Designing a helical binder for a Streptomycetaceae SH3 domain-containing protein

The site posed a problem of mixed chemistry. It combined exposed aromatic rings, proline-containing loops and an alanine-rich helix with scattered polar groups, and a binder had to cover the greasy parts without stranding the polar ones away from water. The target was an SH3 domain-containing protein from Streptomycetaceae, and the starting design was an 88-residue helical minibinder. Every structure and binding change described here came from a computer model judging predicted interfaces, and none was measured.

Target sequence: MNNLLRRAAMTAVAAAAAVGLAAEPALAATNPTWIGLSTSHGVGVYSNYYASSSKIAPDLFPANGASVEADCWVAGGYVGNDGDVWYHVTWIYLGTPSQTGFPQPANGWVFGPYVDGAAAFHNGTLPNCNA

Starting binder sequence: QSLLDLEDDPDLTDRQRQRRVLRIIFLIKGEIERNAGFSRREIERALDRLRRIVADAIAGMPDGSQRRQFERFLRDAEDLLRDVRRRA

At the start, the binder's second and fourth helices lay against the target's Trp34, Trp91, Tyr93 and the loop from Phe102 to Pro105. Each mutant carried substitutions in the binder and was compared with the best design so far.

Leu22Ala with Leu27Met weakened predicted binding. In the binder's second helix, Leu22 had rested against the target's Trp34, Trp91 and Pro103, while Leu27 only grazed the target's Ala12. The mutant could not be placed reliably. Alanine would leave a hydrophobic pocket underfilled, which made it the likelier cause, though the substitutions were not separated.

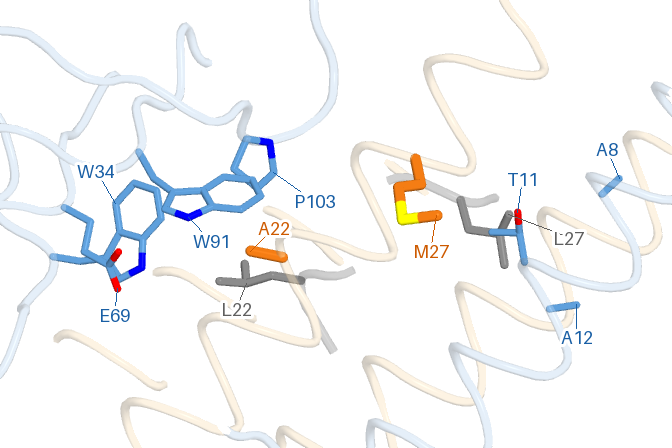
Leu22Ala and Leu27Met near the target's Ala12, Trp34, Trp91 and Pro103, with old side chains gray, new ones orange and target residues blue, as in all close-ups. In every panel, a dashed line is a polar contact in that particular model; the discussion ignores those that don't recur across predictions.

For Phe26Tyr, the prediction was better binding. Both rings, projecting from the second helix, lay against the target's Trp91, Gln104 and Pro105, although the binder shifted. Tyrosine kept the flat face that suits tryptophan and proline, but its hydroxyl made no identified hydrogen bond, so the contacts left the gain unexplained. Tyr26 was carried forward.

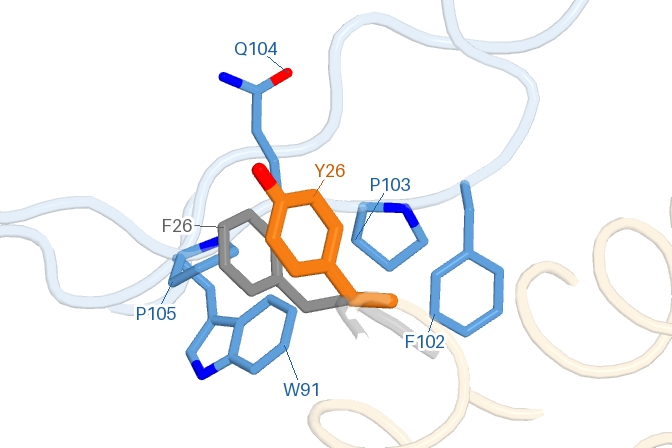
Phe26Tyr with the target's Trp91 and Phe102 to Pro105, the old binder laid onto the new pose.

The Gly37Arg mutant was predicted to bind much worse. Neither residue at this loop position held a steady contact with the target, yet the binder moved. Glycine permits backbone angles that other residues resist, so this version of the loop may have been strained, but the contacts offered no explanation.

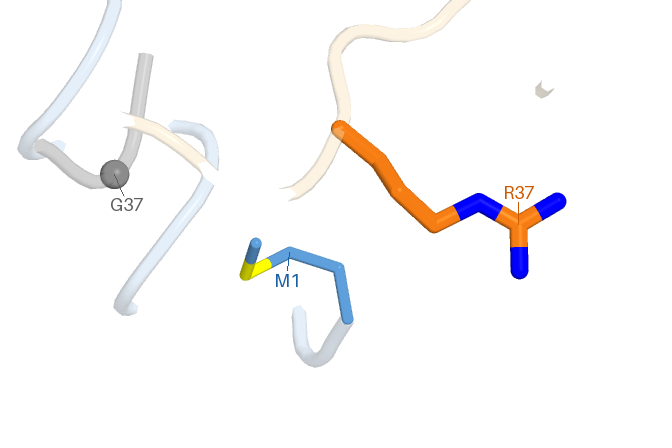
Gly37Arg with the target's Met1, the old binder laid onto the new pose.

Introduced together, Leu22Val and Arg72Trp severely compromised the computed affinity. Leu22 had been touching the target's Trp91 and Phe102, while Arg72, in the fourth helix, only brushed the target's Tyr93. No dependable pose emerged. Valine is shorter than leucine and less suited to helices, so position 22 may again have been underfilled, although the bulky tryptophan could equally have interfered.

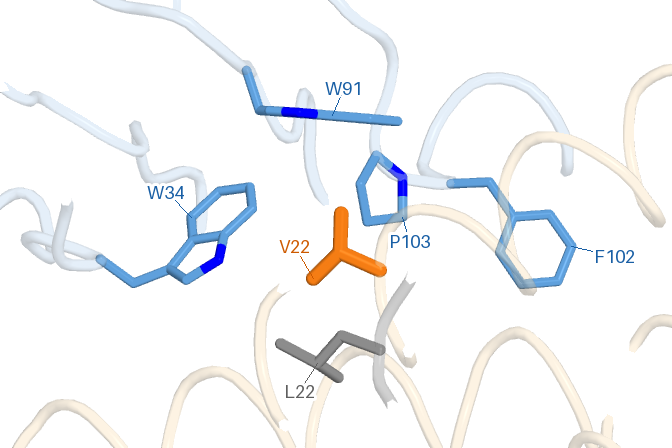
Leu22Val with the target's Trp34, Trp91, Phe102 and Pro103.

Arg23Ile with Leu80Tyr greatly improved predicted binding. In the second helix, Ile23 kept the arginine's contact with the target's Trp91 and added the target's Ala16. In the fourth, Tyr80 reached the target's Phe102, where Leu80 had no steady partner in the preceding design. As the binder shifted, its Arg72 hydrogen-bonded to the backbone of the target's Gly65, and its Asp76 left the target's Gly101. Removing a charge from a greasy surface and adding a ring-to-ring contact were both plausible benefits, but neither was isolated. Both substitutions were kept.

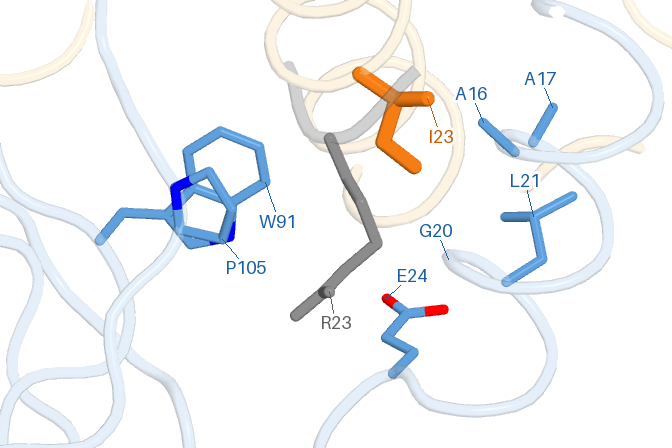
Arg23Ile with the target's Ala16, Ala17, Gly20, Leu21, Glu24, Trp91 and Pro105.

For Tyr26Ser, much worse binding looked likely. The tyrosine had covered the target's Trp91, Gln104 and Pro105, whereas serine only skimmed the target's Trp91, Phe102 and Pro103. The binder slid, gaining contacts along the target's alanine-rich helix but losing those between its own Arg72 and the target's Gly65. Since phenylalanine had served reasonably and serine retained a hydroxyl, the ring appeared to be what mattered most.

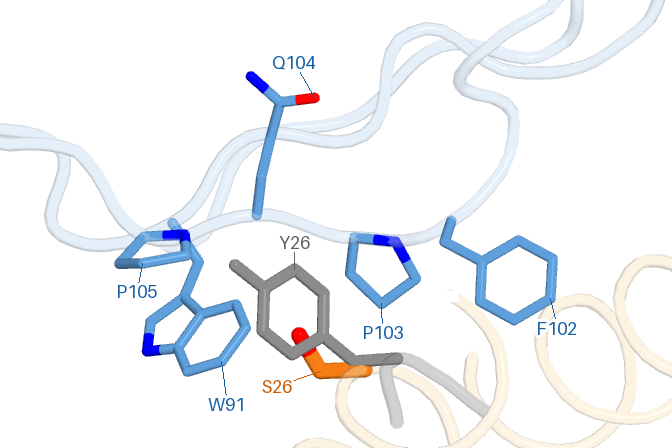
Tyr26Ser with the target's Trp91 and Phe102 to Pro105.

The Phe38Met mutant bound worse in the model. Phe38, in a binder loop, had leaned on the target's Leu5, and methionine found no lasting partner. The pose changed, adding a salt bridge from the binder's Arg19 to the target's Glu24 but breaking the backbone hydrogen bond made by the binder's Arg72. A rigid ring may have steadied the loop better than a flexible chain.

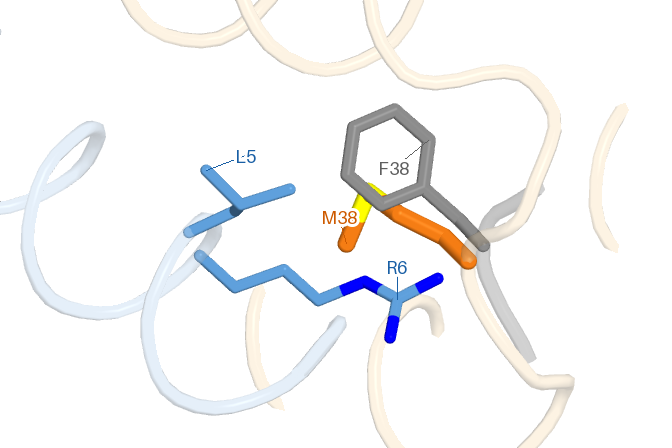
Phe38Met with the target's Leu5 and Arg6.

With Leu3Asn and Ile24Leu in the binder, the computed affinity was roughly conserved. Leu3, in the first helix, had covered the target's Val13 and Ala14, and asparagine scarcely reached them. In the second helix, Leu24 met the target's Val13, a contact isoleucine had lacked. One hydrophobic contact may have offset another. Neither substitution was kept.

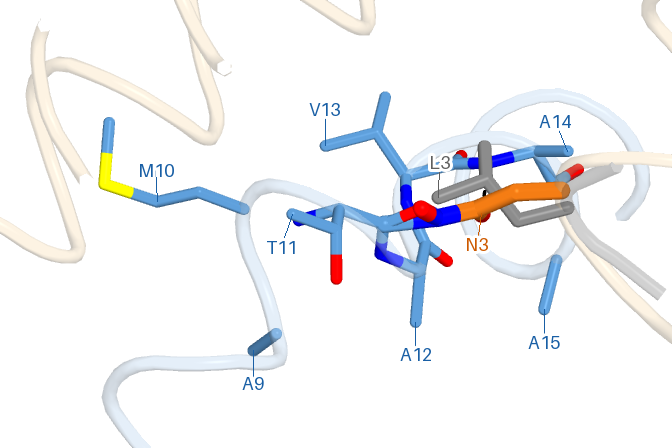
Leu3Asn with the target's Ala9 to Ala15.

Val21Ala with Leu27Glu improved predicted binding. Both lay in the second helix. Position 21 had no steady target contact before or after, and position 27 went from grazing the target's Ala12 to grazing its Val13. The binder's Arg15 gained a contact with the target's Pro32, but this hardly explained the result. Alanine favors helices and glutamate suits exposed positions, so the benefit may have arisen within the binder. The pair was carried forward.

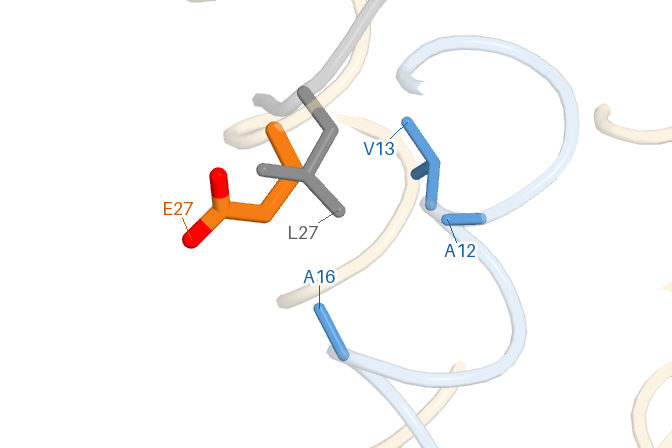
Leu27Glu with the target's Ala12, Val13 and Ala16.

For Arg19Ala with Gln66Arg, the forecast was far worse binding. Arg19, in the second helix, had formed a salt bridge with the target's Glu69, which alanine could not replace. Gln66, in the fourth, had hydrogen-bonded to the target's Thr33 and the backbone of its Trp34, whereas arginine merely brushed the target's Pro32. The binder shifted. Two polar anchors went at once, so their shares of the loss were unknown.

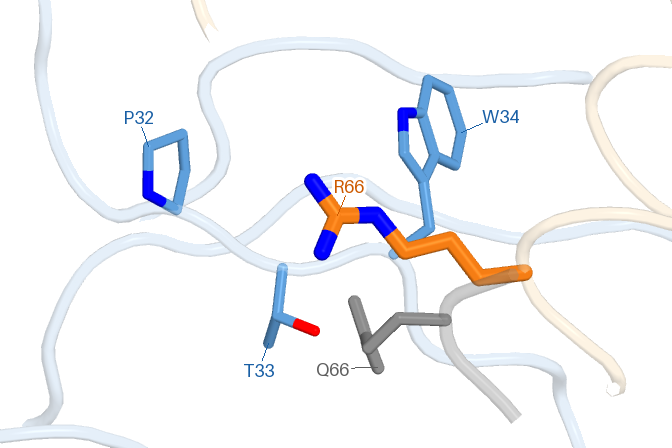
Gln66Arg with the target's Pro32, Thr33 and Trp34.

The mutant carrying Phe38Leu and Phe73His was expected to bind much worse. Leu38 lost the loop's contact with the target's Arg7, and the pose moved. In the fourth helix, His73 still touched the target's Trp34, Tyr93 and Pro103, as phenylalanine had. A smaller, polar ring probably suited that hydrophobic pocket less well, but replacing Phe38 alone had already proved costly, so either substitution could have contributed.

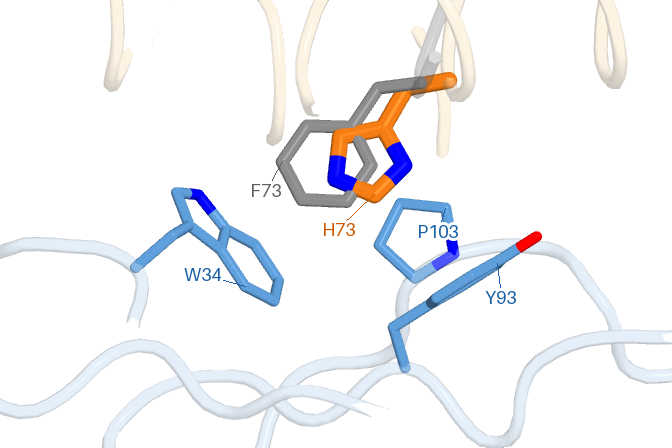
Phe73His with the target's Trp34, Tyr93 and Pro103.

Arg15Met and Ile23Asn, both in the second helix, left the computed affinity about the same. Met15 kept the contact with the target's Pro32 and added its Asn31. Ile23 had fitted against the target's Ala17, Gly20 and Trp91, while asparagine made only glancing contacts. Either methionine compensated, or isoleucine's packing mattered less than it appeared to. Neither substitution was retained.

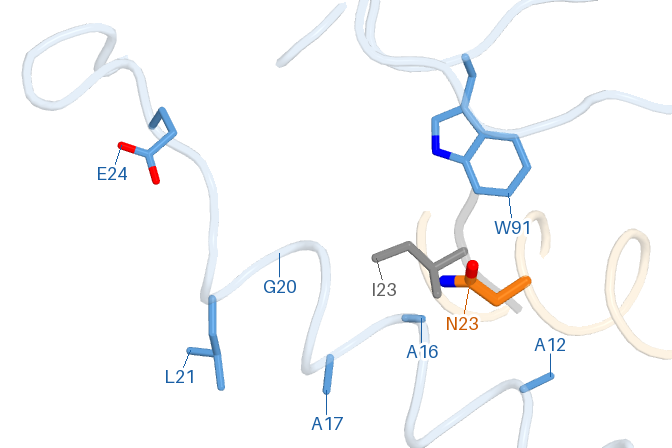
Ile23Asn with the target's Ala16, Ala17, Gly20, Trp91 and neighboring residues.

Glu33Arg had no appreciable effect on predicted binding. The glutamate, in the second helix, had only just reached the target's Thr100, and arginine held no steady contact. The backbone of the binder's Gly37 gained a hydrogen bond to the target's Arg6. Tolerance of a charge reversal suggested that position 33 mostly faced water, and glutamate stayed.

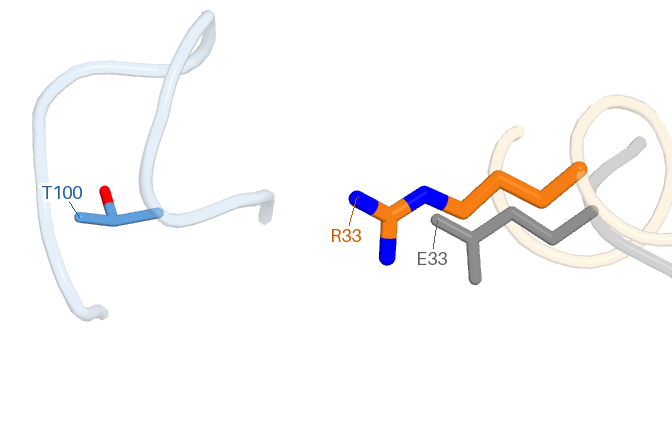
Glu33Arg with the target's Thr100.

For Glu31Lys with Phe73Tyr, the model pointed to much worse binding. Glu31, in the second helix, had touched the target's Ala9, and Phe73 had sat among the target's Trp34, Tyr93 and Pro103. The mutant had no trustworthy pose. Lysine brought positive charge toward an arginine-bearing helix and tyrosine brought a hydroxyl into a greasy pocket, and this pair could not distinguish those effects.

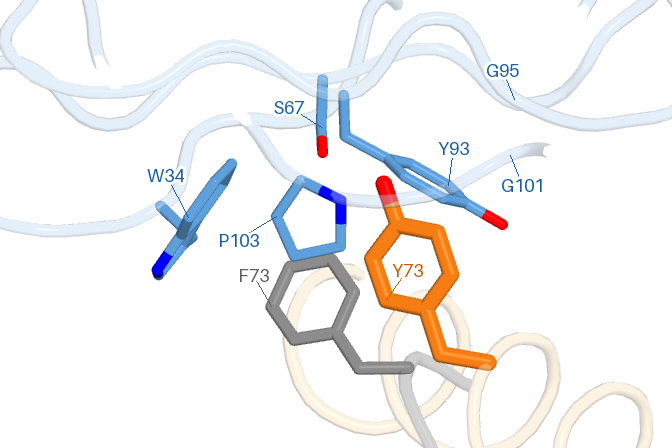
Phe73Tyr with the target's Trp34, Tyr93, Pro103 and neighboring residues, the mutant laid onto the earlier design's pose.

The mutant with Phe70Ile and Phe73His was predicted to bind far worse. In the fourth helix, Phe70 had made only light contact with the target's Trp34, beside the more engaged Phe73. The model could not settle on a pose. Histidine was suspect for appearing in another large loss, though isoleucine might also have disturbed the binder's own packing.

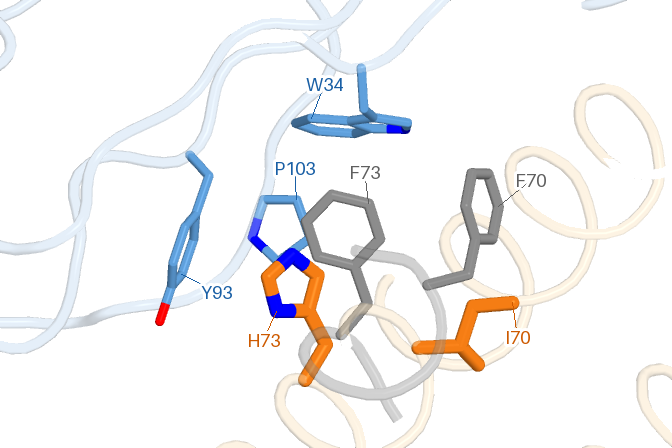
Phe73His and Phe70Ile with the target's Trp34, Tyr93 and Pro103.

Introduced alone, Phe73Tyr sharply reduced the computed affinity. The phenylalanine had nestled among the target's Trp34, Tyr93 and Pro103, and adding one hydroxyl left no reliable pose. This substitution was thus enough to account for the loss seen alongside Glu31Lys. The pocket seemed to offer neither room nor a partner for a polar group, a reading that also fitted both histidine mutants.

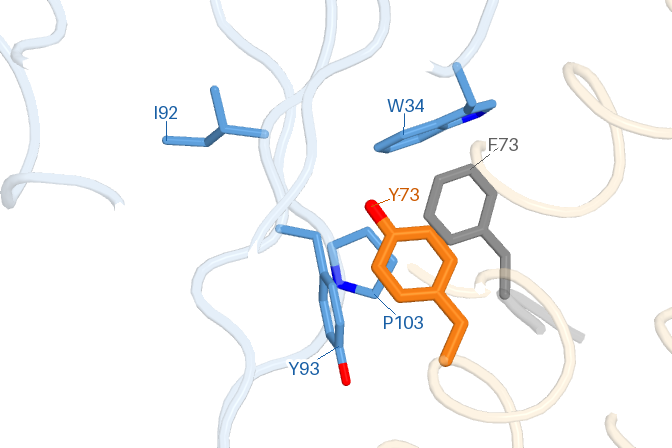
Phe73Tyr with the target's Trp34, Ile92, Tyr93 and Pro103.

Asp76Glu greatly weakened predicted binding. Asp76, in the fourth helix, had hydrogen-bonded to the target's Tyr93 and rested against its Thr96. Glutamate kept the bond but leaned on the target's Gly101 instead, and the binder's Gln66 lost its packing against the target's Thr33. These changes were small for so large a loss, although the extra methylene may have pushed the helix out of position.

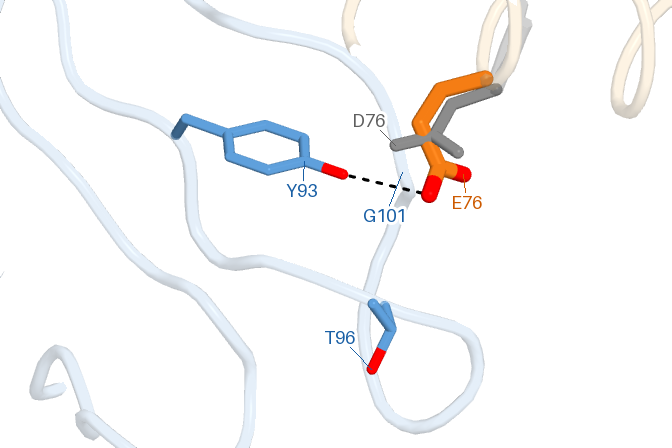
Asp76Glu with the target's Tyr93, Thr96 and Gly101.

For Gly37Arg, now on the best design so far, the prediction was little change. The loop position again lacked a steady contact, and the binder shifted, parting its Leu3 from the target's Ala14. The earlier large penalty therefore seemed to depend on the surrounding sequence or pose rather than on a strict need for glycine. Gly37 remained.

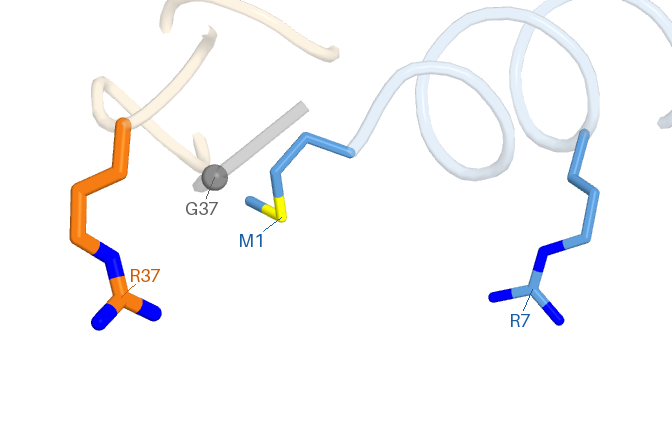
Gly37Arg with the target's Met1 and Arg7.

The Asp76Asn mutant bound much worse in the model. Where aspartate had engaged the target's Tyr93 and Thr96, its neutral counterpart yielded no credible pose. Glutamate had kept the charge and asparagine the size, so the position appeared to need both, perhaps because a short carboxylate accepts a strong, well-placed hydrogen bond from the target's tyrosine.

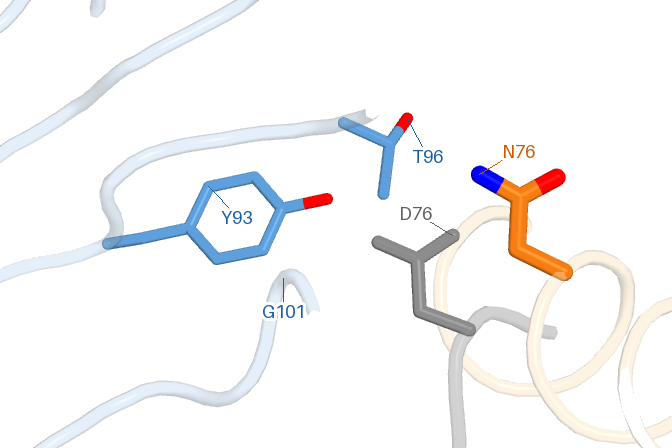
Asp76Asn with the target's Tyr93, Thr96 and Gly101, the mutant laid onto the earlier design's pose.

The best design overall carried Val21Ala, Arg23Ile, Phe26Tyr, Leu27Glu and Leu80Tyr. It was predicted to bind far better than the starting design, and its interface was modelled with confidence.

Final binder sequence: QSLLDLEDDPDLTDRQRQRRALIIIYEIKGEIERNAGFSRREIERALDRLRRIVADAIAGMPDGSQRRQFERFLRDAEDYLRDVRRRA

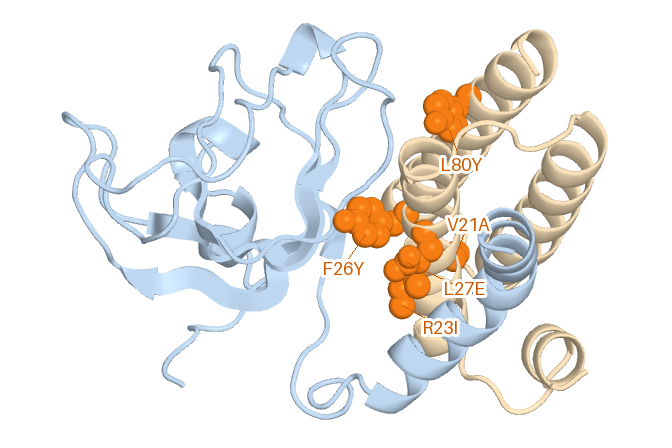
The final complex, with the target pale blue, the binder pale orange and side chains that differ from the start as orange spheres.

The predictions favored a binder that covered the target's aromatic and proline-rich surface with closely fitted side chains. The clearest preferences were phenylalanine at binder position 73, among the target's Trp34, Tyr93 and Pro103; an aromatic ring, preferably tyrosine, at 26, over the target's Trp91 and Pro105; and aspartate at 76, bonded to the target's Tyr93. Phenylalanine was also preferred at 38. Evidence from paired substitutions supported the binder's Leu22 in the hydrophobic center, Tyr80 against the target's Phe102, and Arg19, Gln66 and Arg72 as polar anchors around it. Binder position 33 tolerated a charge reversal, and 23 appeared fairly permissive. The changes to avoid, by these predictions, were a polar ring at 73, a small side chain at 26 and probably 22, and any lengthening or neutralizing of the aspartate at 76.